Designing a minibinder for a DUF309 domain-containing protein from Bacillales

Target sequence: MKPYPEAYIDYLLYFHAQRDYFECHEVMEEFWKEHPGDARSRTYVALIQIAVGMYHIRRGNRNGAVKMLQSAERNAEAPHLLSLGLNPDKLQELLNQVWSSIERDEFLYKDINLPITDPELIDFCLKECDRRGLNWQAPSLMEDEQLIQKHTRRDRSEVIDERARQQQIRREKGGAR

Starting binder, 63 residues: ELDEYDALMMYFPEGYLKYESLRKEEGLSKEEAKEKVKEYYMKELGLSEKSAEKLAEYVMSFR

Co-folded model of the target and the binder:
Amino acid sequence: MKPYPEAYIDYLLYFHAQRDYFECHEVMEEFWKEHPGDARSRTYVALIQIAVGMYHIRRGNRNGAVKMLQSAERNAEAPHLLSLGLNPDKLQELLNQVWSSIERDEFLYKDINLPITDPELIDFCLKECDRRGLNWQAPSLMEDEQLIQKHTRRDRSEVIDERARQQQIRREKGGAR
Amino acid sequence: ELDEYDALMMYFPEGYLKYESLRKEEGLSKEEAKEKVKEYYMKELGLSEKSAEKLAEYVMSFR
């Protein structure tokens, strides 16, 4: 199998097996922050936006999700999607179908599956699911409040303040160097 | 109504990409780019001025 970032593999498992869109965001955003200047930076943001959009749609918060998925379409660059084993045309079509159905007030939440084209990546994800006791493309556990409302089960004020403090510390240390 | 964490979760990466482009491709100063990102958050994404300002400041200070 060609090398894929470990964070991307974890993202795919969270997205398709656990349906844990909150963790999709966490693992991919951490990776994206740690790799400034990565040529695929915009495409990593698109993956984050897809997960965040689906997270909020599943929670019934639709107001920002349409704009988020539309932004993901703009940020997802075809050569970089191909390098991640994804079909760019099918991904664009999928995202368009989701957000446009929401705009027409026609969308009932259903899980989506990203269009993976690399058969070795699919096989690897299946094997990882077996190894971890997961089911690839399992349905969302819609009655699981810990999954659906995951961000509300943590103290959010400290997270925001701590991120601001760490960012300030990095600027001060970076300036000293 | 979004809280501070939801705003950061949903909108930080998009705003940072826009900030980076304004700085590198258009040559705007940090404050000029921050103001453009704040306007983007308000006008295109519907954030309140208070949330947009806080998020744009976070974006500017991220790097």

The site is mostly helical. Along the binder's first helix, Tyr5, Met9 and Met10 cover target residues including Phe22, Val52 and Met68, while Phe12, Pro13 and Tyr16 surround target Trp32. All structures and binding effects described here are computed, and none has been measured. Each design makes substitutions in the best binder so far, called the incumbent.

Problem. Binder Tyr16 rests against target Trp32, and binder Lys18 has no steady partner. What does Tyr16→Ile + Lys18→Arg do?

Solution. The pair is favored by the calculation and becomes the incumbent. Ile16 keeps the Trp32 contact, so that packing needs no aromatic ring. Arg18 lies near the similarly charged target Arg74, and binder Glu14 and Arg63 lose hydrogen bonds. These contacts do not explain the gain.

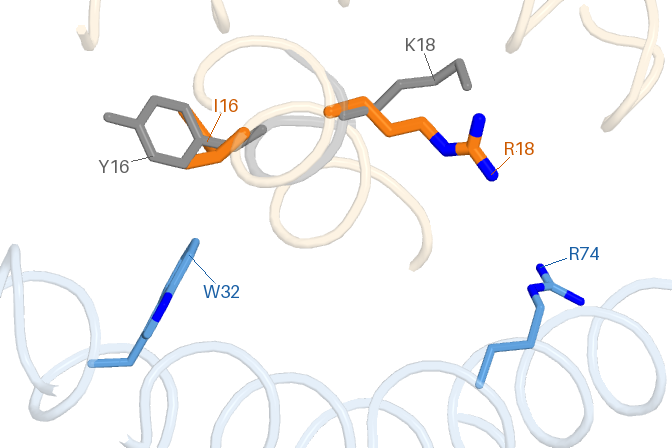
Tyr16→Ile + Lys18→Arg, with old side chains gray, new ones orange, and target Trp32 and Arg74 blue. In every panel, a dashed line is a polar contact in that particular model; the text counts only contacts that most of the models share.

Problem. Binder Leu2, in the opening loop, just grazes target Asn61. How does Leu2→Phe fare?

Solution. Predicted affinity hardly moves, and the incumbent stays. The ring finds no lasting partner, which probably leaves its extra hydrophobic surface unused.

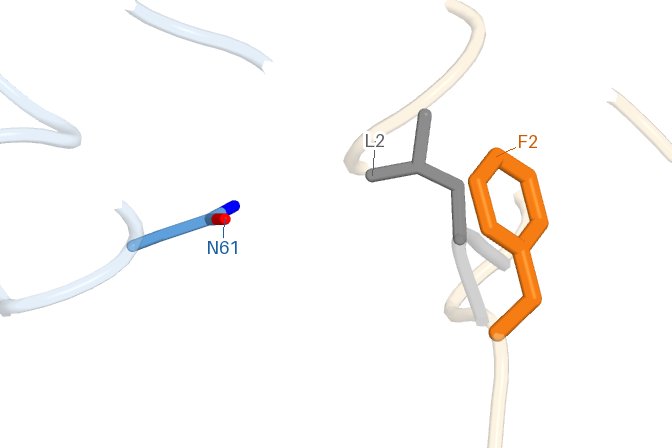
Leu2→Phe beside target Asn61.

Problem. Binder Met9 nestles among target Phe22, His25, Val52 and Tyr55, and Phe62, on the binder's third helix, meets target Lys33. What follows from Met9→His + Phe62→His?

Solution. The design is strongly disfavored by the calculation and is dropped. No reliable binding arrangement emerges. A rigid, polar histidine may suit methionine's largely hydrophobic surroundings poorly, but either substitution could be responsible.

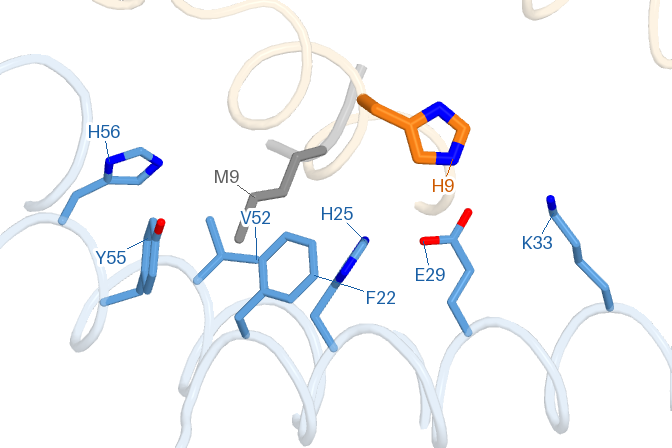
Met9→His among target Phe22, His25, Val52 and Tyr55.

Problem. Binder Tyr5 touches target Phe22, His151, Arg156 and Val159, while third-helix Ser61 brushes target Gln167 and Arg171. What about Tyr5→Asn + Ser61→Trp?

Solution. It ties in silico, so neither is kept. Asn5 retains only Arg156, and Trp61 scarcely reaches Gln167. The tyrosine may matter less than its contacts suggest, unless the two changes offset each other.

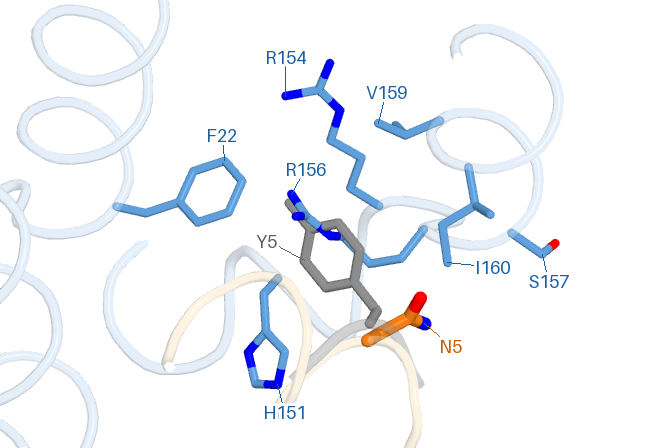
Tyr5→Asn with target Phe22, His151, Arg156 and Val159.

Problem. Asp3, in the binder's opening loop, forms a salt bridge with target Arg156. What is the effect of Asp3→Thr?

Solution. This is expected to reduce affinity, and Asp3 stays. The neutral threonine makes no steady target contact. The lost charge pair may contribute, or threonine itself may fit this loop poorly.

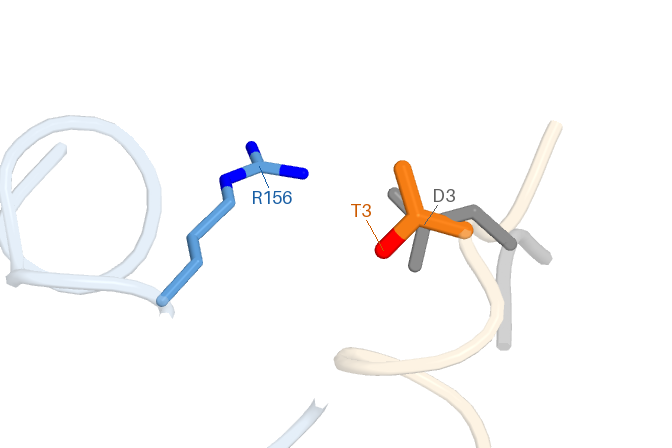
Asp3→Thr beside target Arg156.

Problem. Leu45, on the binder's second helix, leans on target Lys67. How does Leu45→Ala compare?

Solution. It outperforms the incumbent in silico and replaces it. Ala45 has no steady target contact, but binder Asp6 gains a salt bridge with target Arg59. Removing bulk may let the binder settle differently against the site.

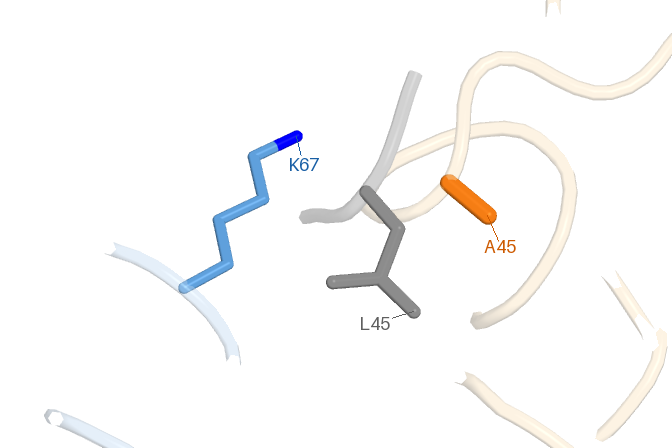
Leu45→Ala beside target Lys67.

Problem. Binder Pro13, within the first helix, sits against target Trp32 and Val45. What does Pro13→Thr bring?

Solution. The calculation disfavors it, so proline remains. Thr13 keeps both partners and adds target Ile48, while binder Asp6 loses its bridge to target Arg59. A branched side chain bearing a hydroxyl may be awkward in this hydrophobic spot.

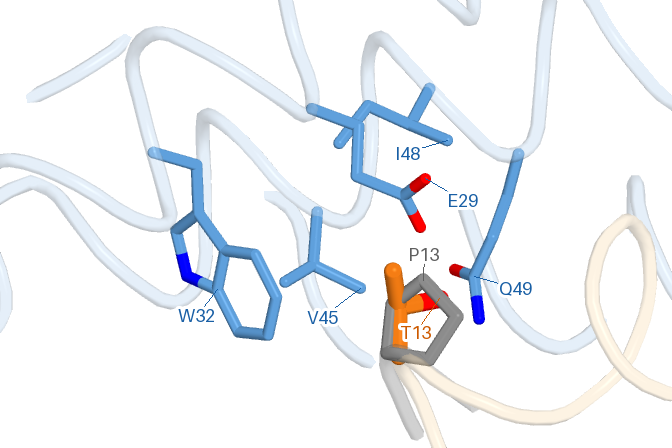
Pro13→Thr with target Trp32, Val45 and Ile48.

Problem. At the same position against target Trp32 and Val45, what does Pro13→Ala do?

Solution. The prediction is essentially unchanged, as is the incumbent. Alanine holds both contacts. Binder Asp6 loses its Arg59 bridge here too, which suggests that threonine's penalty comes from its shape or polarity.

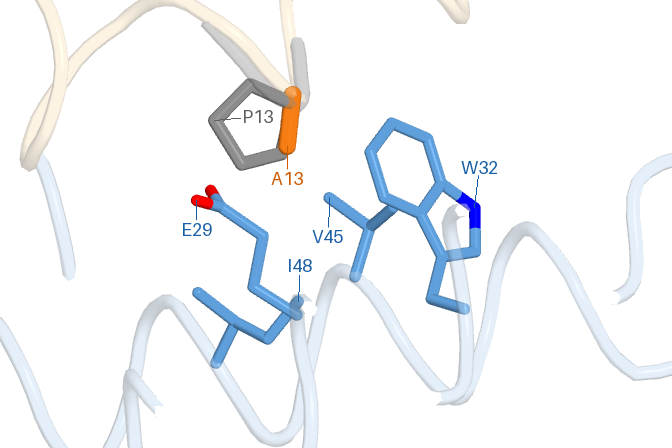
Pro13→Ala with target Trp32 and Val45.

Problem. Binder Leu22 and Met60, on the first and third helices, make no steady target contact. What comes of Leu22→Tyr + Met60→Lys?

Solution. The pair is expected to enhance affinity and is carried forward. Neither new residue engages the target, but binder Glu4 now meets target Glu158, and binder Leu8 meets target Val159. The effect may be indirect, through the binder's own helices, and cannot be assigned to either substitution.

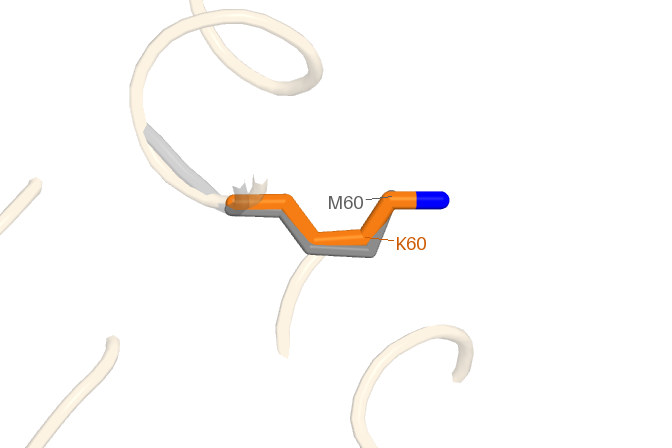
Met60→Lys, with no target residue near enough to draw.

Problem. On the binder's third helix, Tyr58 lies against target Arg163 and Ala164. How does Tyr58→Leu perform?

Solution. The calculation has no clear preference, and tyrosine stays. Leucine keeps both partners and adds packing and a backbone hydrogen bond with target Gln167. An aliphatic side chain apparently covers this surface adequately.

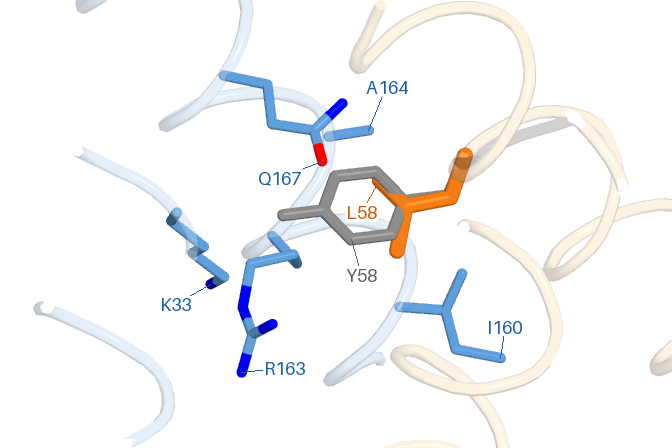
Tyr58→Leu with target Arg163, Ala164 and Gln167.

Problem. Binder Asp3 pairs with target Arg156, and the binder's terminal Arg63 sits near another positive charge, target Arg177. What happens with Asp3→Pro + Arg63→Ala?

Solution. Computed affinity stays level, and the pair is not adopted. Neither new residue holds a target contact. Relief of repulsion might offset the lost salt bridge, or proline might suit this loop better than threonine does.

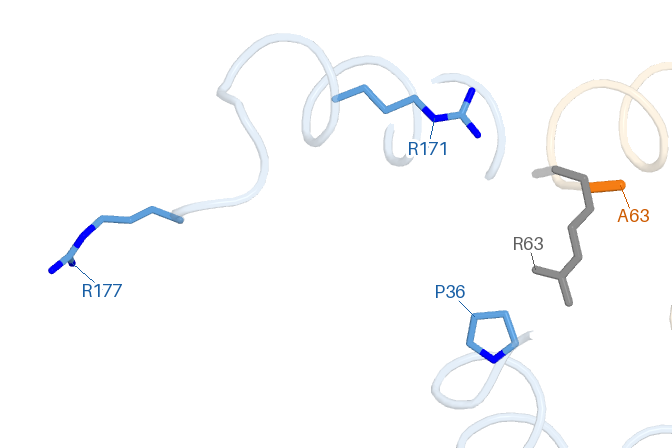
Arg63→Ala with target Pro36, Arg171 and Arg177.

Problem. In the incumbent, binder Asp6 hydrogen-bonds to target His151 and pairs with target Arg156. What does Asp6→Glu change?

Solution. Little changes in silico, so aspartate is retained. The longer glutamate keeps the His151 bond and bridges to target Arg59 instead. One arginine partner seems about as useful as the other.

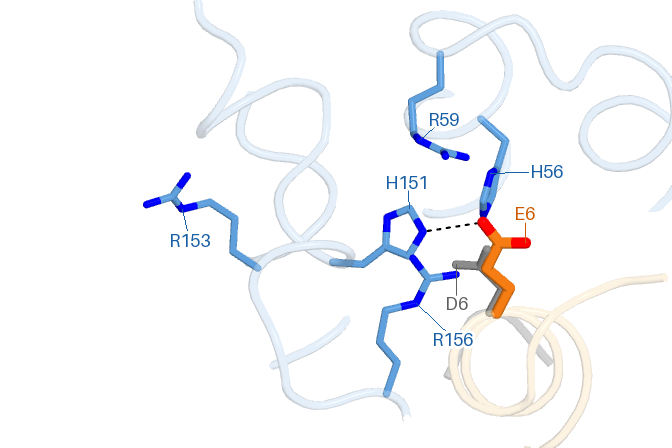
Asp6→Glu with target Arg59, His151 and Arg156.

Problem. Glu14, on the binder's first helix, hydrogen-bonds to target Gln49 and Asn75. How does Glu14→His fare?

Solution. It underperforms badly in silico and is discarded. The binder can no longer be placed with confidence. A carboxylate can accept hydrogen bonds from both target amides, and histidine probably lacks the reach and geometry to do the same.

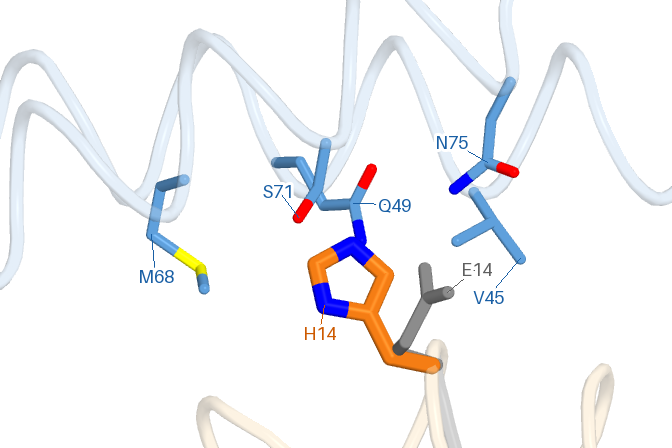
Glu14→His laid onto the incumbent's pose, with target Gln49, Ser71 and Asn75.

Problem. Binder Phe12 presses against target Trp32 and Lys33. What is the result of Phe12→Asp?

Solution. A large drop in affinity is predicted, and phenylalanine stays. Asp12 gains a salt bridge with target Arg163 but gives up the packing and approaches the negative target Glu29. Binder Glu4 also loses hydrogen bonds to the target backbone. Lost hydrophobic contact and charge repulsion likely outweigh the new bridge.

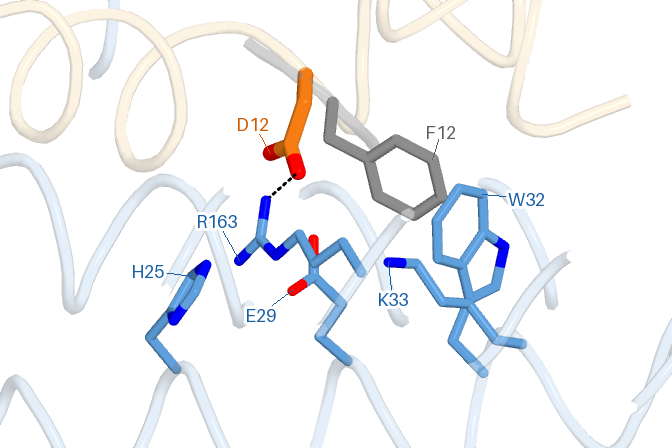
Phe12→Asp with target Glu29, Trp32, Lys33 and Arg163.

Problem. Binder Met10 contacts target His56, Gly64 and Met68, and binder Leu17 contacts target Arg42 and Val45. Where does Met10→Glu + Leu17→Glu lead?

Solution. The calculation heavily disfavors the pair, which is set aside. There is no dependable model of the complex. Burying a carboxylate against nonpolar groups is costly, which could apply at either of these first-helix positions.

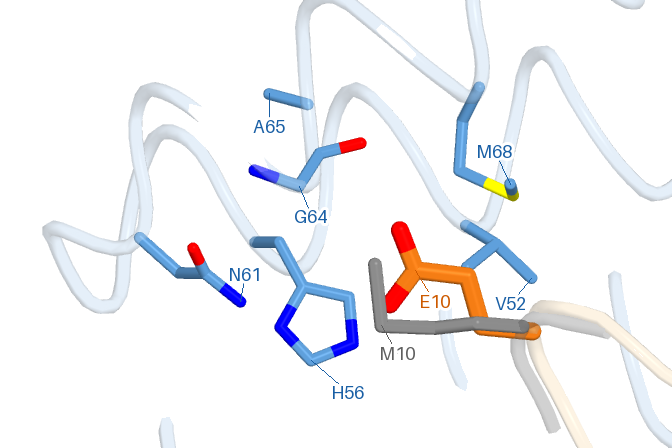
Met10→Glu laid onto the incumbent's pose, with target His56, Gly64 and Met68.

Problem. Binder Tyr5 adds a hydrogen bond with target Glu26 to its packing, and binder Phe12 adjoins target Trp32 and Lys33. What about Tyr5→Thr + Phe12→Trp?

Solution. This design underperforms in silico and is not kept. Thr5 touches only target His151, while Trp12 keeps both partners and adds target Glu29. Since position 5 accepts asparagine in another pair, crowding by tryptophan is plausible, but the two effects are not separated.

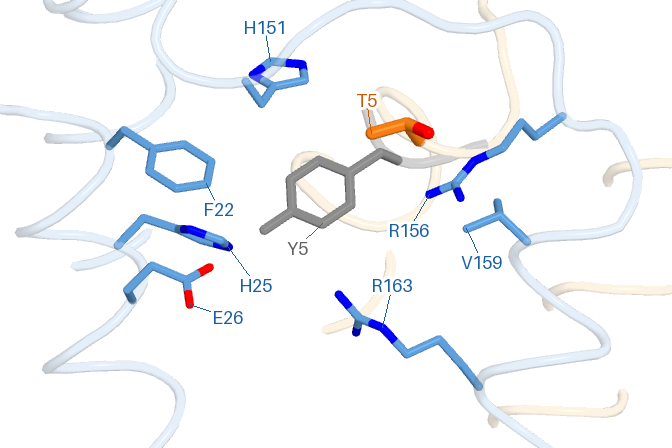
Tyr5→Thr with target Phe22, Glu26 and His151.

Problem. With binder Tyr5 still bonded to target Glu26, and binder Arg63 near target Arg177, how does Tyr5→Ile + Arg63→Tyr compare?

Solution. It is neutral in the calculation, leaving the incumbent in place. Ile5 keeps target His151, Arg156 and Val159 but loses Phe22 and Glu26. Tyr63 packs against and hydrogen-bonds to target Arg177, and makes a backbone hydrogen bond with target Arg171. Gains and losses may cancel, or both may be small.

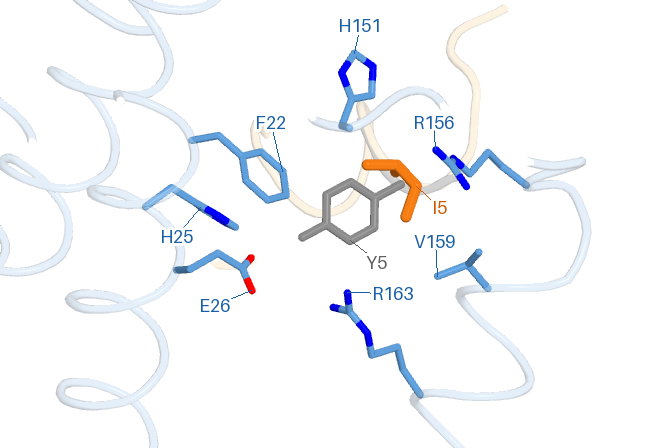
Tyr5→Ile with target His151, Arg156 and Val159.

Problem. Binder Pro13 still faces target Trp32 and Val45. What does Pro13→Ala do now that the binder carries Tyr22 and Lys60?

Solution. Expected affinity is again about the same, and proline stays. Alanine preserves both contacts, suggesting that a compact nonpolar side chain is enough.

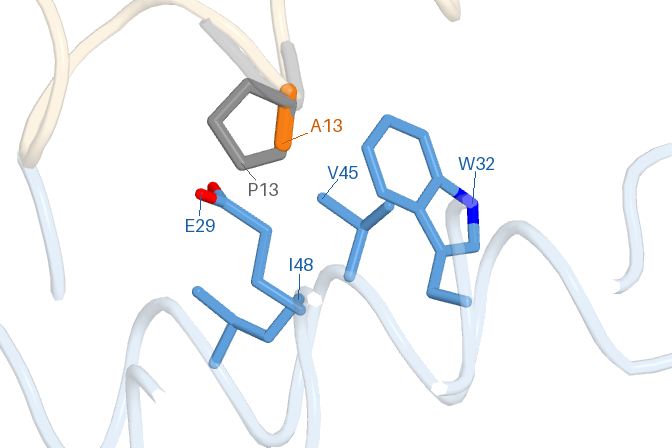
Pro13→Ala with target Trp32, Val45 and Ile48.

The best design overall carries Tyr16→Ile + Lys18→Arg + Leu22→Tyr + Leu45→Ala + Met60→Lys. It far outperforms the starting binder in silico, and its interface is predicted with confidence.

Final sequence: ELDEYDALMMYFPEGILRYESYRKEEGLSKEEAKEKVKEYYMKEAGLSEKSAEKLAEYVKSFR

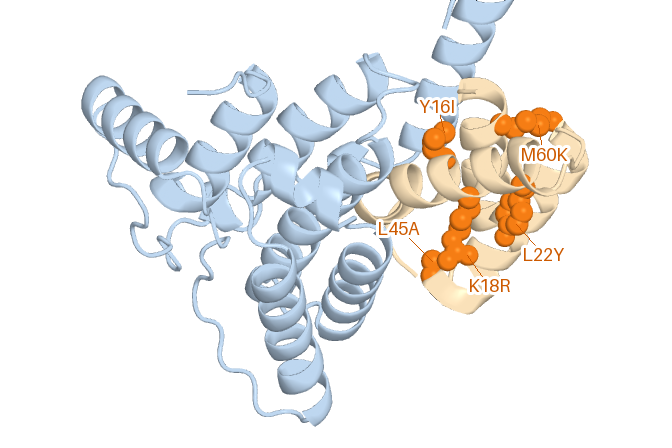
The whole final complex, with the target pale blue, the binder pale orange, and side chains that differ from the start as orange spheres.

Against this target, the predictions favor a first helix with a hydrophobic face. Binder Met9 fits beside target Phe22 and Tyr55, binder Met10 beside target Met68, and binder Phe12, Pro13, Ile16 and Leu17 around target Trp32 and Val45. Position 12 does best with phenylalanine among the residues tried, and position 13 with proline or alanine. Avoid aspartate at 12 and threonine at 13. Polar replacements at 9, 10 and 17 also look risky, though that evidence comes only from paired substitutions.

Among the binder's polar positions, the predictions favor glutamate at 14, facing target Gln49 and Asn75, and strongly penalize histidine there. Either acidic residue serves at 6, and aspartate is preferred to threonine at 3.

Binder positions 2 and 58 tolerate the changes tried, as do 5, 61 and 63 in some combinations, but added contacts there bring no computed gain. The favored changes are a small side chain at 45, Ile16 together with Arg18, and Tyr22 together with Lys60, all of which preserve the hydrophobic face and Glu14.